The target is the ribosomal processing cysteine protease Prp from Oscillospiraceae.

Target sequence: MKLNAVFEQQDGLYVSAAVSGHAEYESGSEEGMILCAAVSSAMQLTCNTLTECFGAAVSIIENPASDAQNLLSFRLDSPDSVQSELLHGLLIHLQVLAEDYDGMMSVKVRRV

Starting antibody Fv, with heavy (HC) and light (LC) chains each numbered sequentially: VH: EVKLQESGGGLVQPGGSLKLSCATSGFDFDDWTMYWVRQTPEKRLEWVAYISQNGGRIYYPDTVKGRFTISRDNAKNTLYLQMSRLKSEDTAMYYCARHRGPRTGFYWGQGTTVTVSS VL: DIVLTQSPSSLSASLGDTITITCHASQNINIYLSWYQQKPGNIPKLLIYKASTLQTGVPSRFSGSGSGTGFTLTISSLQPEDIATYYCQQLNKRPYTFGGGTKLEIK

Co-folded model of the target and the binder:
């Protein structure tokens, strides 16, 4: 089991970030719990910065068709370049985390 | 099943160049940091390079920095090592490697031999 | 880079003996040390990870211990197939480095 982070781009702008799955795999390891907490914190920080500092309108992404849990996931209702760069920063952060936890998290960008 | 298969080794003169490839299968290649490790004739294991999942972060020891270039093609599930200005001390078996999981060690390829000799 | 120092560099022992190989890390690596066996002509084979966890399929006569900077691989009841070079590897911090190896021969 691993975390799956997916960022969507539309017209050159990042528009959403979603994370699903489980990082706690074998034995209930400390690494899995730490990764899950770190990713959740990063998602929360980015979402709060968007809404509370930049006044962005966001919608929460639900995962109704999957057995995998969603971590906090969200979409920009009206993306602009500043909001897109905040998602880009989140993307970079999750990519660095994935390097420290190889095999436990996948980070992908998808054009929509 | 995780498979790593190196190729492109051979005999080369000092100052020459060689490009190694590692074809992979049995896993989602773009989810993994990839490594080149070499084993010298004296049987020492030395890291040679590693490259992040998307290719954005690349690392070398001083002994090869500026001479070797690691790269990856995620569409082809293939890792590369371009070696230039080769020296006799670069003679080794070159392994492609990937993590087995968090902090558990490597899966190793079969290796490809590079011999740098006049 | 984290330096791993293995001792001894070579070892000769009799069938049925118990032997130990040590690996010293230049800084704290927690329990994130793995041991490999490499037989002549073969690729390295993982024996032990996270200091003491036996890889699936590895005989129980292999065991590992240690934490921090000092680690030990123990092989009991030596068998002819144990002729190999043994390496430690740290996986605490990239770059993941290797010990110098211990060549085991059986008299």

All structures here are predicted, and every verdict on binding is computed from their interfaces rather than measured.

The first trial is HC D31S, in CDR-H1, where Asp31 forms salt bridges with target Lys2 and Lys108 and a hydrogen bond to target Ser106. The bottom line is that predicted binding is unaffected, so the starting design stays. Serine keeps only a hydrogen bond to Lys2, while HC Gln53 trades its bond to target Asp102 for one to the backbone of target Met105. The aspartate's charge seems dispensable here, perhaps because exposed salt bridges gain little over contact with water.

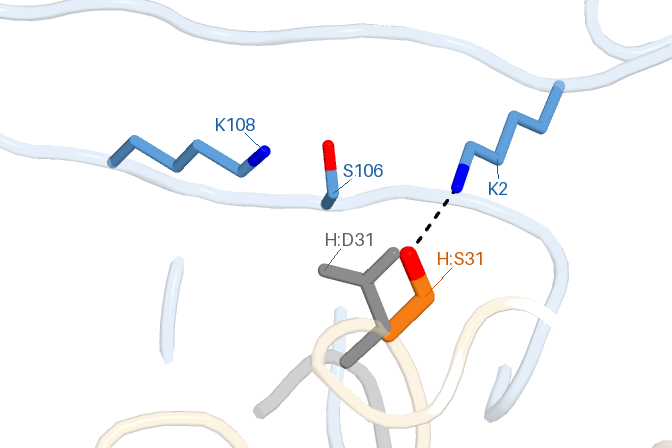
HC D31S beside target Lys2, Ser106 and Lys108, with the old side chain in gray, the new one in orange and target residues in blue. The close-ups each come from a single predicted structure, whose polar contacts are dashed; the text goes by what most predictions agree on, which may be fewer bonds.

Next, HC S52P replaces a CDR-H2 serine that rests against Glu99 on a target helix. Binding-wise, the variant is predicted to be unchanged. Proline makes the same contact, and although a few neighboring polar interactions drop out, the serine hydroxyl appears unnecessary.

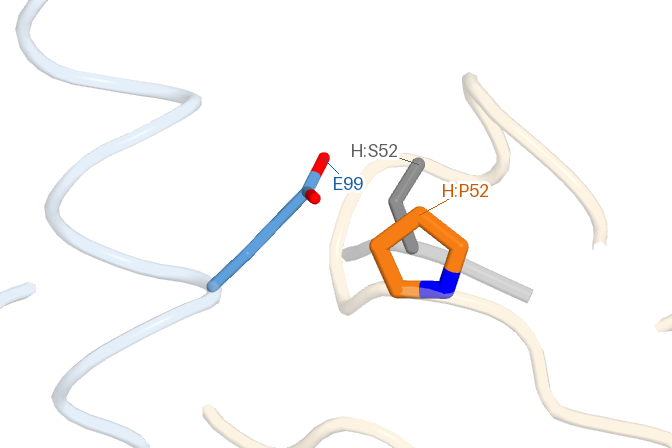
HC S52P and target Glu99.

HC H99F changes a CDR-H3 histidine lying against Asp102, in a target loop. This variant is expected to bind about as strongly as the start. Phenylalanine sits against Asp102 too, suggesting that the position supplies contact surface and does not need histidine's ring nitrogens.

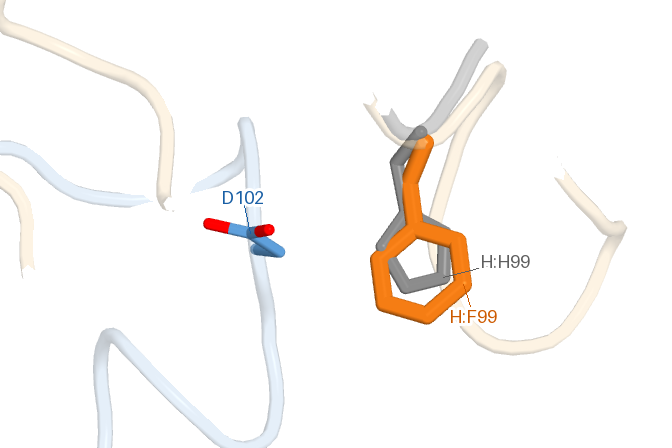
HC H99F and target Asp102.

HC S52T returns to the serine beside target Glu99. Against the target, it makes for an unchanged binder in the model. Threonine preserves the contact, and HC Asp31 gains a backbone-to-backbone hydrogen bond with target Gly103 to no evident benefit. Position 52 seems content with any of these compact residues.

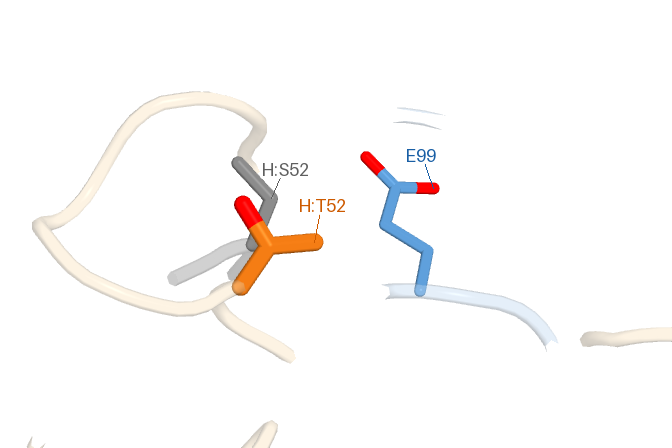
HC S52T and target Glu99.

In HC P102T, the residue replaced is a CDR-H3 proline that leans on target Met104. The bottom line is no real change in computed binding. Threonine contacts target Glu31 instead, and HC Arg103 forms a salt bridge with that glutamate. The new interactions may simply offset the lost nonpolar contact.

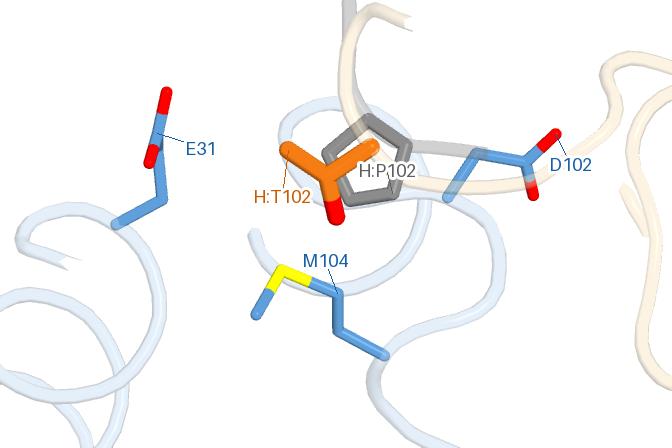
HC P102T among target Glu31, Asp102 and Met104.

HC R57E reverses the charge of a CDR-H2 arginine that lies along target Glu99 and forms a salt bridge with it. Predicted binding is impaired, and the substitution is dropped. Two carboxylates now sit close together, and LC Arg94 also loses its salt bridge to target Asp100. Replacing attraction with repulsion on this acidic stretch is the likely cause.

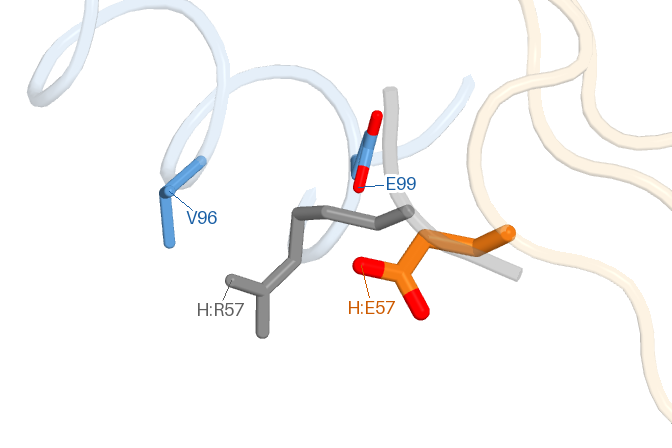
HC R57E near target Val96 and Glu99.

HC T33H alters a CDR-H1 threonine that hydrogen-bonds to target Asp102 through both its backbone and its side chain. The variant is expected to bind less strongly and is set aside. The complex cannot be modelled with confidence, so there are no new contacts to interpret. Possibly the imidazole is too bulky for a spot so close to Asp102.

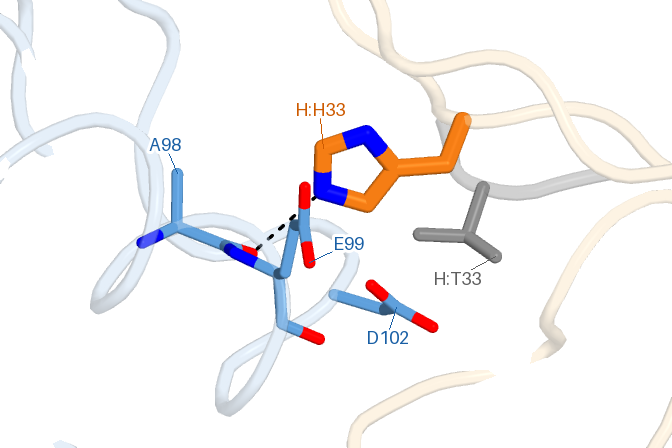
HC T33H with target Ala98, Glu99 and Asp102.

HC Q53Y replaces the CDR-H2 glutamine that hydrogen-bonds to target Asp102 and the backbone of target Ala98. It makes for a far worse predicted binder and is also discarded. Again no reliable placement emerges. A large, rigid ring may be unable to reach the backbone as the slender, flexible amide does.

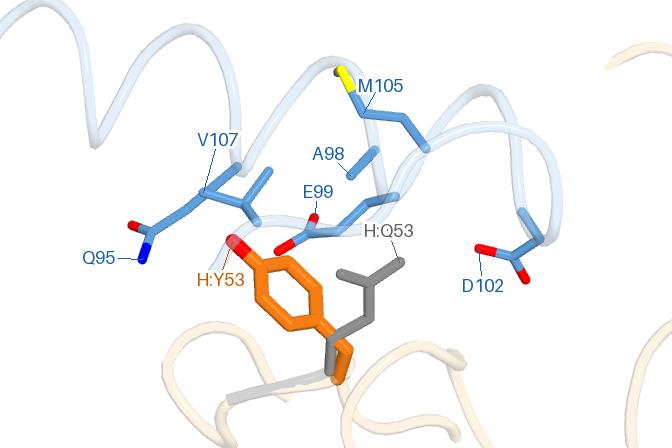
HC Q53Y with target residues including Ala98, Asp102, Met105 and Val107.

HC Q53V puts a small hydrophobic residue in place of the same hydrogen-bonding glutamine. The bottom line is poorer predicted binding, so Gln53 stays. Valine finds no lasting contact with the target, and a new one between HC Pro102 and target Tyr25 does not compensate. With both a larger and a smaller replacement faring worse, glutamine's reach and hydrogen bonding probably matter together. Its bond to Asp102 disappeared harmlessly in earlier trials, which points to the target backbone as the more important partner.

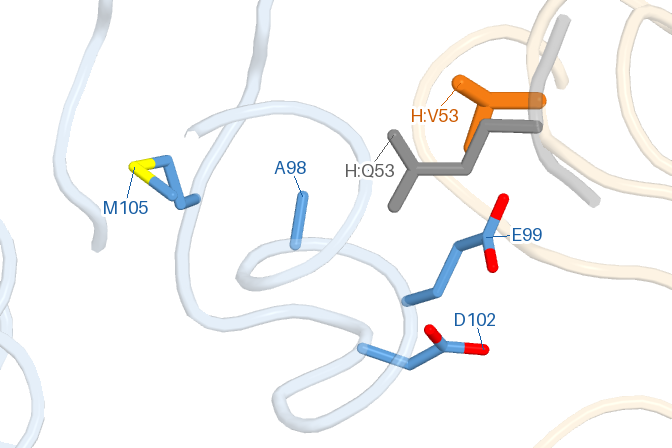
HC Q53V with target Ala98, Glu99, Asp102 and Met105.

HC D30E lengthens a CDR-H1 aspartate that forms a salt bridge with Lys108, on a target strand. Binding-wise, the variant is predicted to be improved, and it becomes the best design so far. Glutamate makes the same salt bridge, so the contacts alone do not explain the gain. The extra methylene may let the charges meet more comfortably.

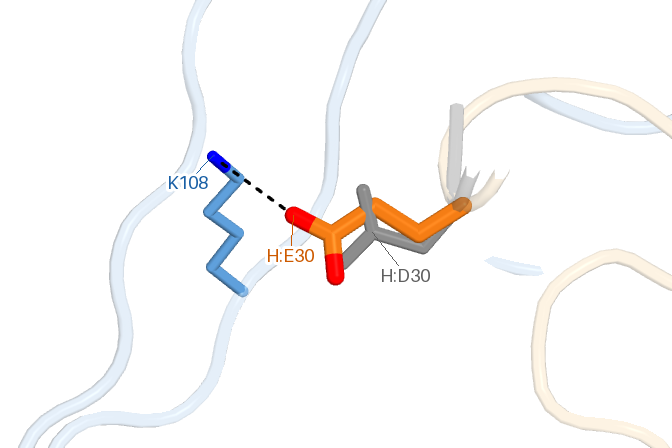
HC D30E and target Lys108.

With Glu30 in place, HC H99L revisits the histidine against target Asp102. This variant is expected to bind more strongly, and Leu99 is carried forward. Leucine keeps the contact while its surroundings shift: HC Tyr35 gains a hydrogen bond to Asp102, and HC Trp32 leaves Asp102 and target Gly103. HC Asp31 now pairs with target Lys108 and holds target Lys2 by a backbone hydrogen bond instead of a salt bridge. Phenylalanine, tried in the starting design, brought no gain, so leucine's nonplanar shape may matter more than hydrophobicity alone, perhaps by letting Tyr35 approach.

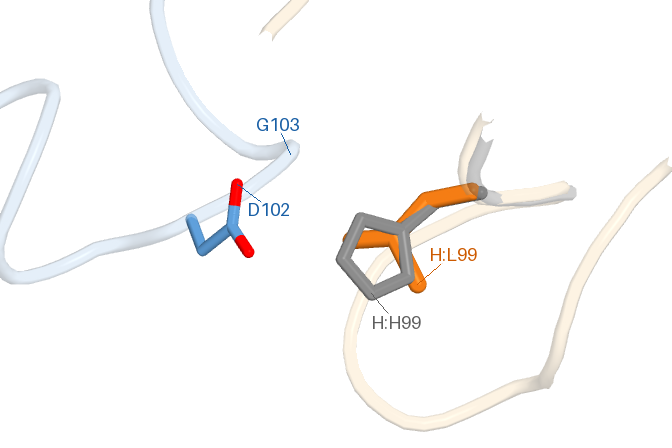
HC H99L with target Asp102 and Gly103, the previous binder superimposed on the new pose.

HC E30D then restores the original aspartate at a point where Glu30 only grazes target Lys108. Against the target, it makes for an essentially unchanged binder in the prediction, and Glu30 is retained. Aspartate does form the salt bridge, but with HC Asp31 also serving Lys108, the length of residue 30 may matter little.

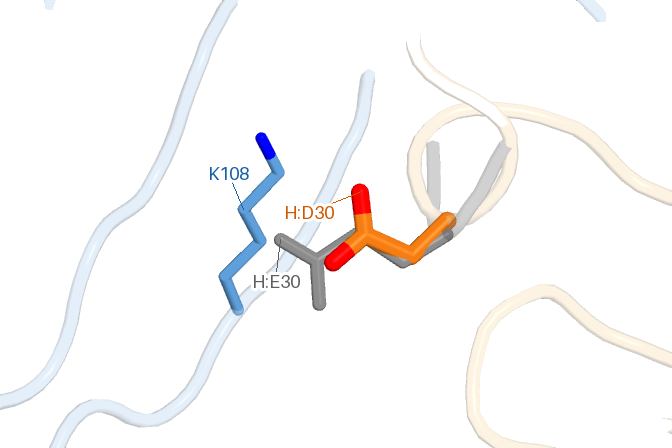
HC E30D and target Lys108.

HC D31S is now tried alongside Glu30 and Leu99. Here Asp31 touches target Ser106, forms a salt bridge with target Lys108 and hydrogen-bonds through its backbone to target Lys2. The bottom line is improved predicted binding, and this becomes the best design so far. Serine keeps the backbone bond, HC Asp28 picks up a salt bridge to Lys108, and Glu30 now engages that lysine fully. Removing one of three clustered acids may let the other two settle around it. The same substitution was neutral in the starting design, so its value evidently depends on the changes made since.

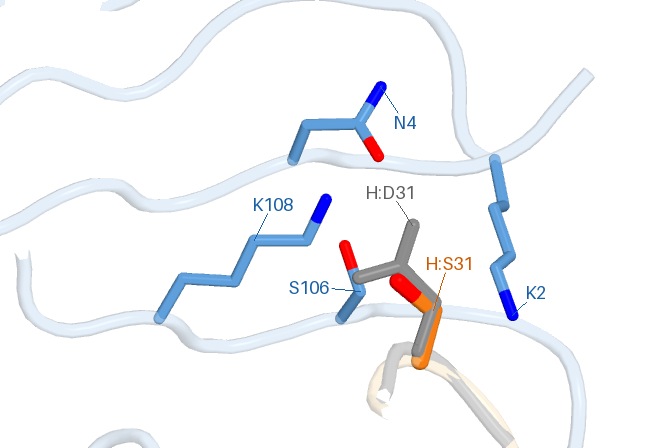
HC D31S with target Lys2, Asn4, Ser106 and Lys108.

HC Y35T shortens the tyrosine that hydrogen-bonds to target Asp102. Predicted binding is severely impaired, and Tyr35 stays. Threonine makes no steady contact, presumably because it cannot reach. CDR-H1 also rearranges: HC Asp28 moves from target Lys108 to target Lys2, HC Ser31 swaps its backbone bond to Lys2 for a side-chain one, and HC Trp32 moves from Lys2 to Asp102. The tyrosine may therefore both anchor Asp102 and support the neighboring loop's position.

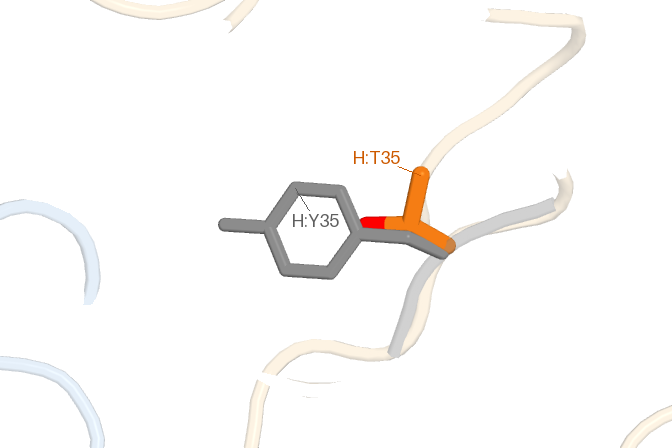
HC Y35T, with the previous binder superimposed on the new pose and no target residue near enough to be drawn.

HC E30D comes up again, now with Ser31 next door and with Glu30 both lying against target Lys108 and forming a salt bridge to it. The variant is expected to bind much less strongly, so Glu30 is kept. Aspartate retains the salt bridge but not the packing, and HC Asp28, Ser31 and Trp32 shift just as they did with Y35T. A reversion that was harmless beside Asp31 is costly beside Ser31, plausibly because the loop's arrangement now relies on glutamate's longer reach.

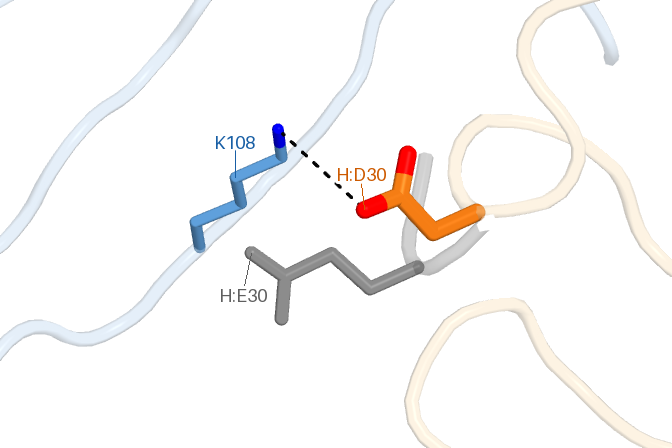
HC E30D in the Ser31 background, with target Lys108.

The overall best design carries HC D30E, D31S and H99L. It is predicted to bind far better than the start, and its interface is modelled with confidence.

Final sequence: VH: EVKLQESGGGLVQPGGSLKLSCATSGFDFESWTMYWVRQTPEKRLEWVAYISQNGGRIYYPDTVKGRFTISRDNAKNTLYLQMSRLKSEDTAMYYCARLRGPRTGFYWGQGTTVTVSS VL: DIVLTQSPSSLSASLGDTITITCHASQNINIYLSWYQQKPGNIPKLLIYKASTLQTGVPSRFSGSGSGTGFTLTISSLQPEDIATYYCQQLNKRPYTFGGGTKLEIK

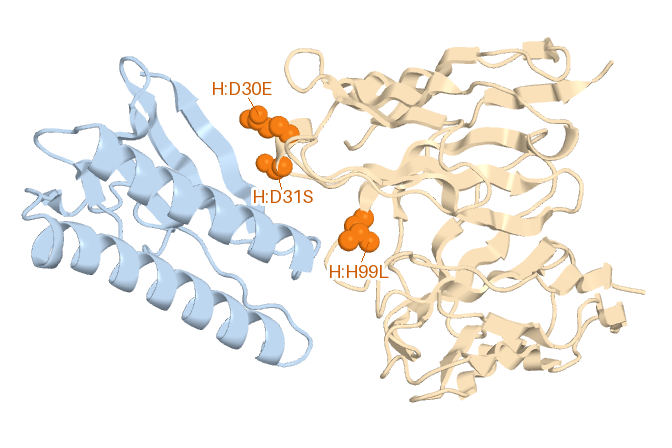
The final complex, with the target in pale blue, the binder in pale orange and the side chains that differ from the start as orange spheres.

For this target, the predictions favor a binder that surrounds Asp102 with hydrogen-bond donors and well-fitted packing: tyrosine at HC 35 and leucine at HC 99, joined by LC Arg94 and Tyr96, neither of which was varied. Target Glu99 is met by HC Arg57, HC Tyr59, LC Arg94 and a compact residue at HC 52. Glutamine is preferred at HC 53, where it finally bonds to the strand backbone at target Met105 and Val107. Target Lys108 is best served by HC Asp28 and the longer glutamate at HC 30, combined with a small, neutral serine at HC 31 whose backbone holds target Lys2. HC 52 and 102 tolerated the substitutions tried.

The predictions argue against an acid at HC 57, histidine at HC 33, tyrosine or valine at HC 53, and shortening HC Tyr35. They also disfavor aspartate at HC 30 once Ser31 is present, so those two neighbors are best chosen together.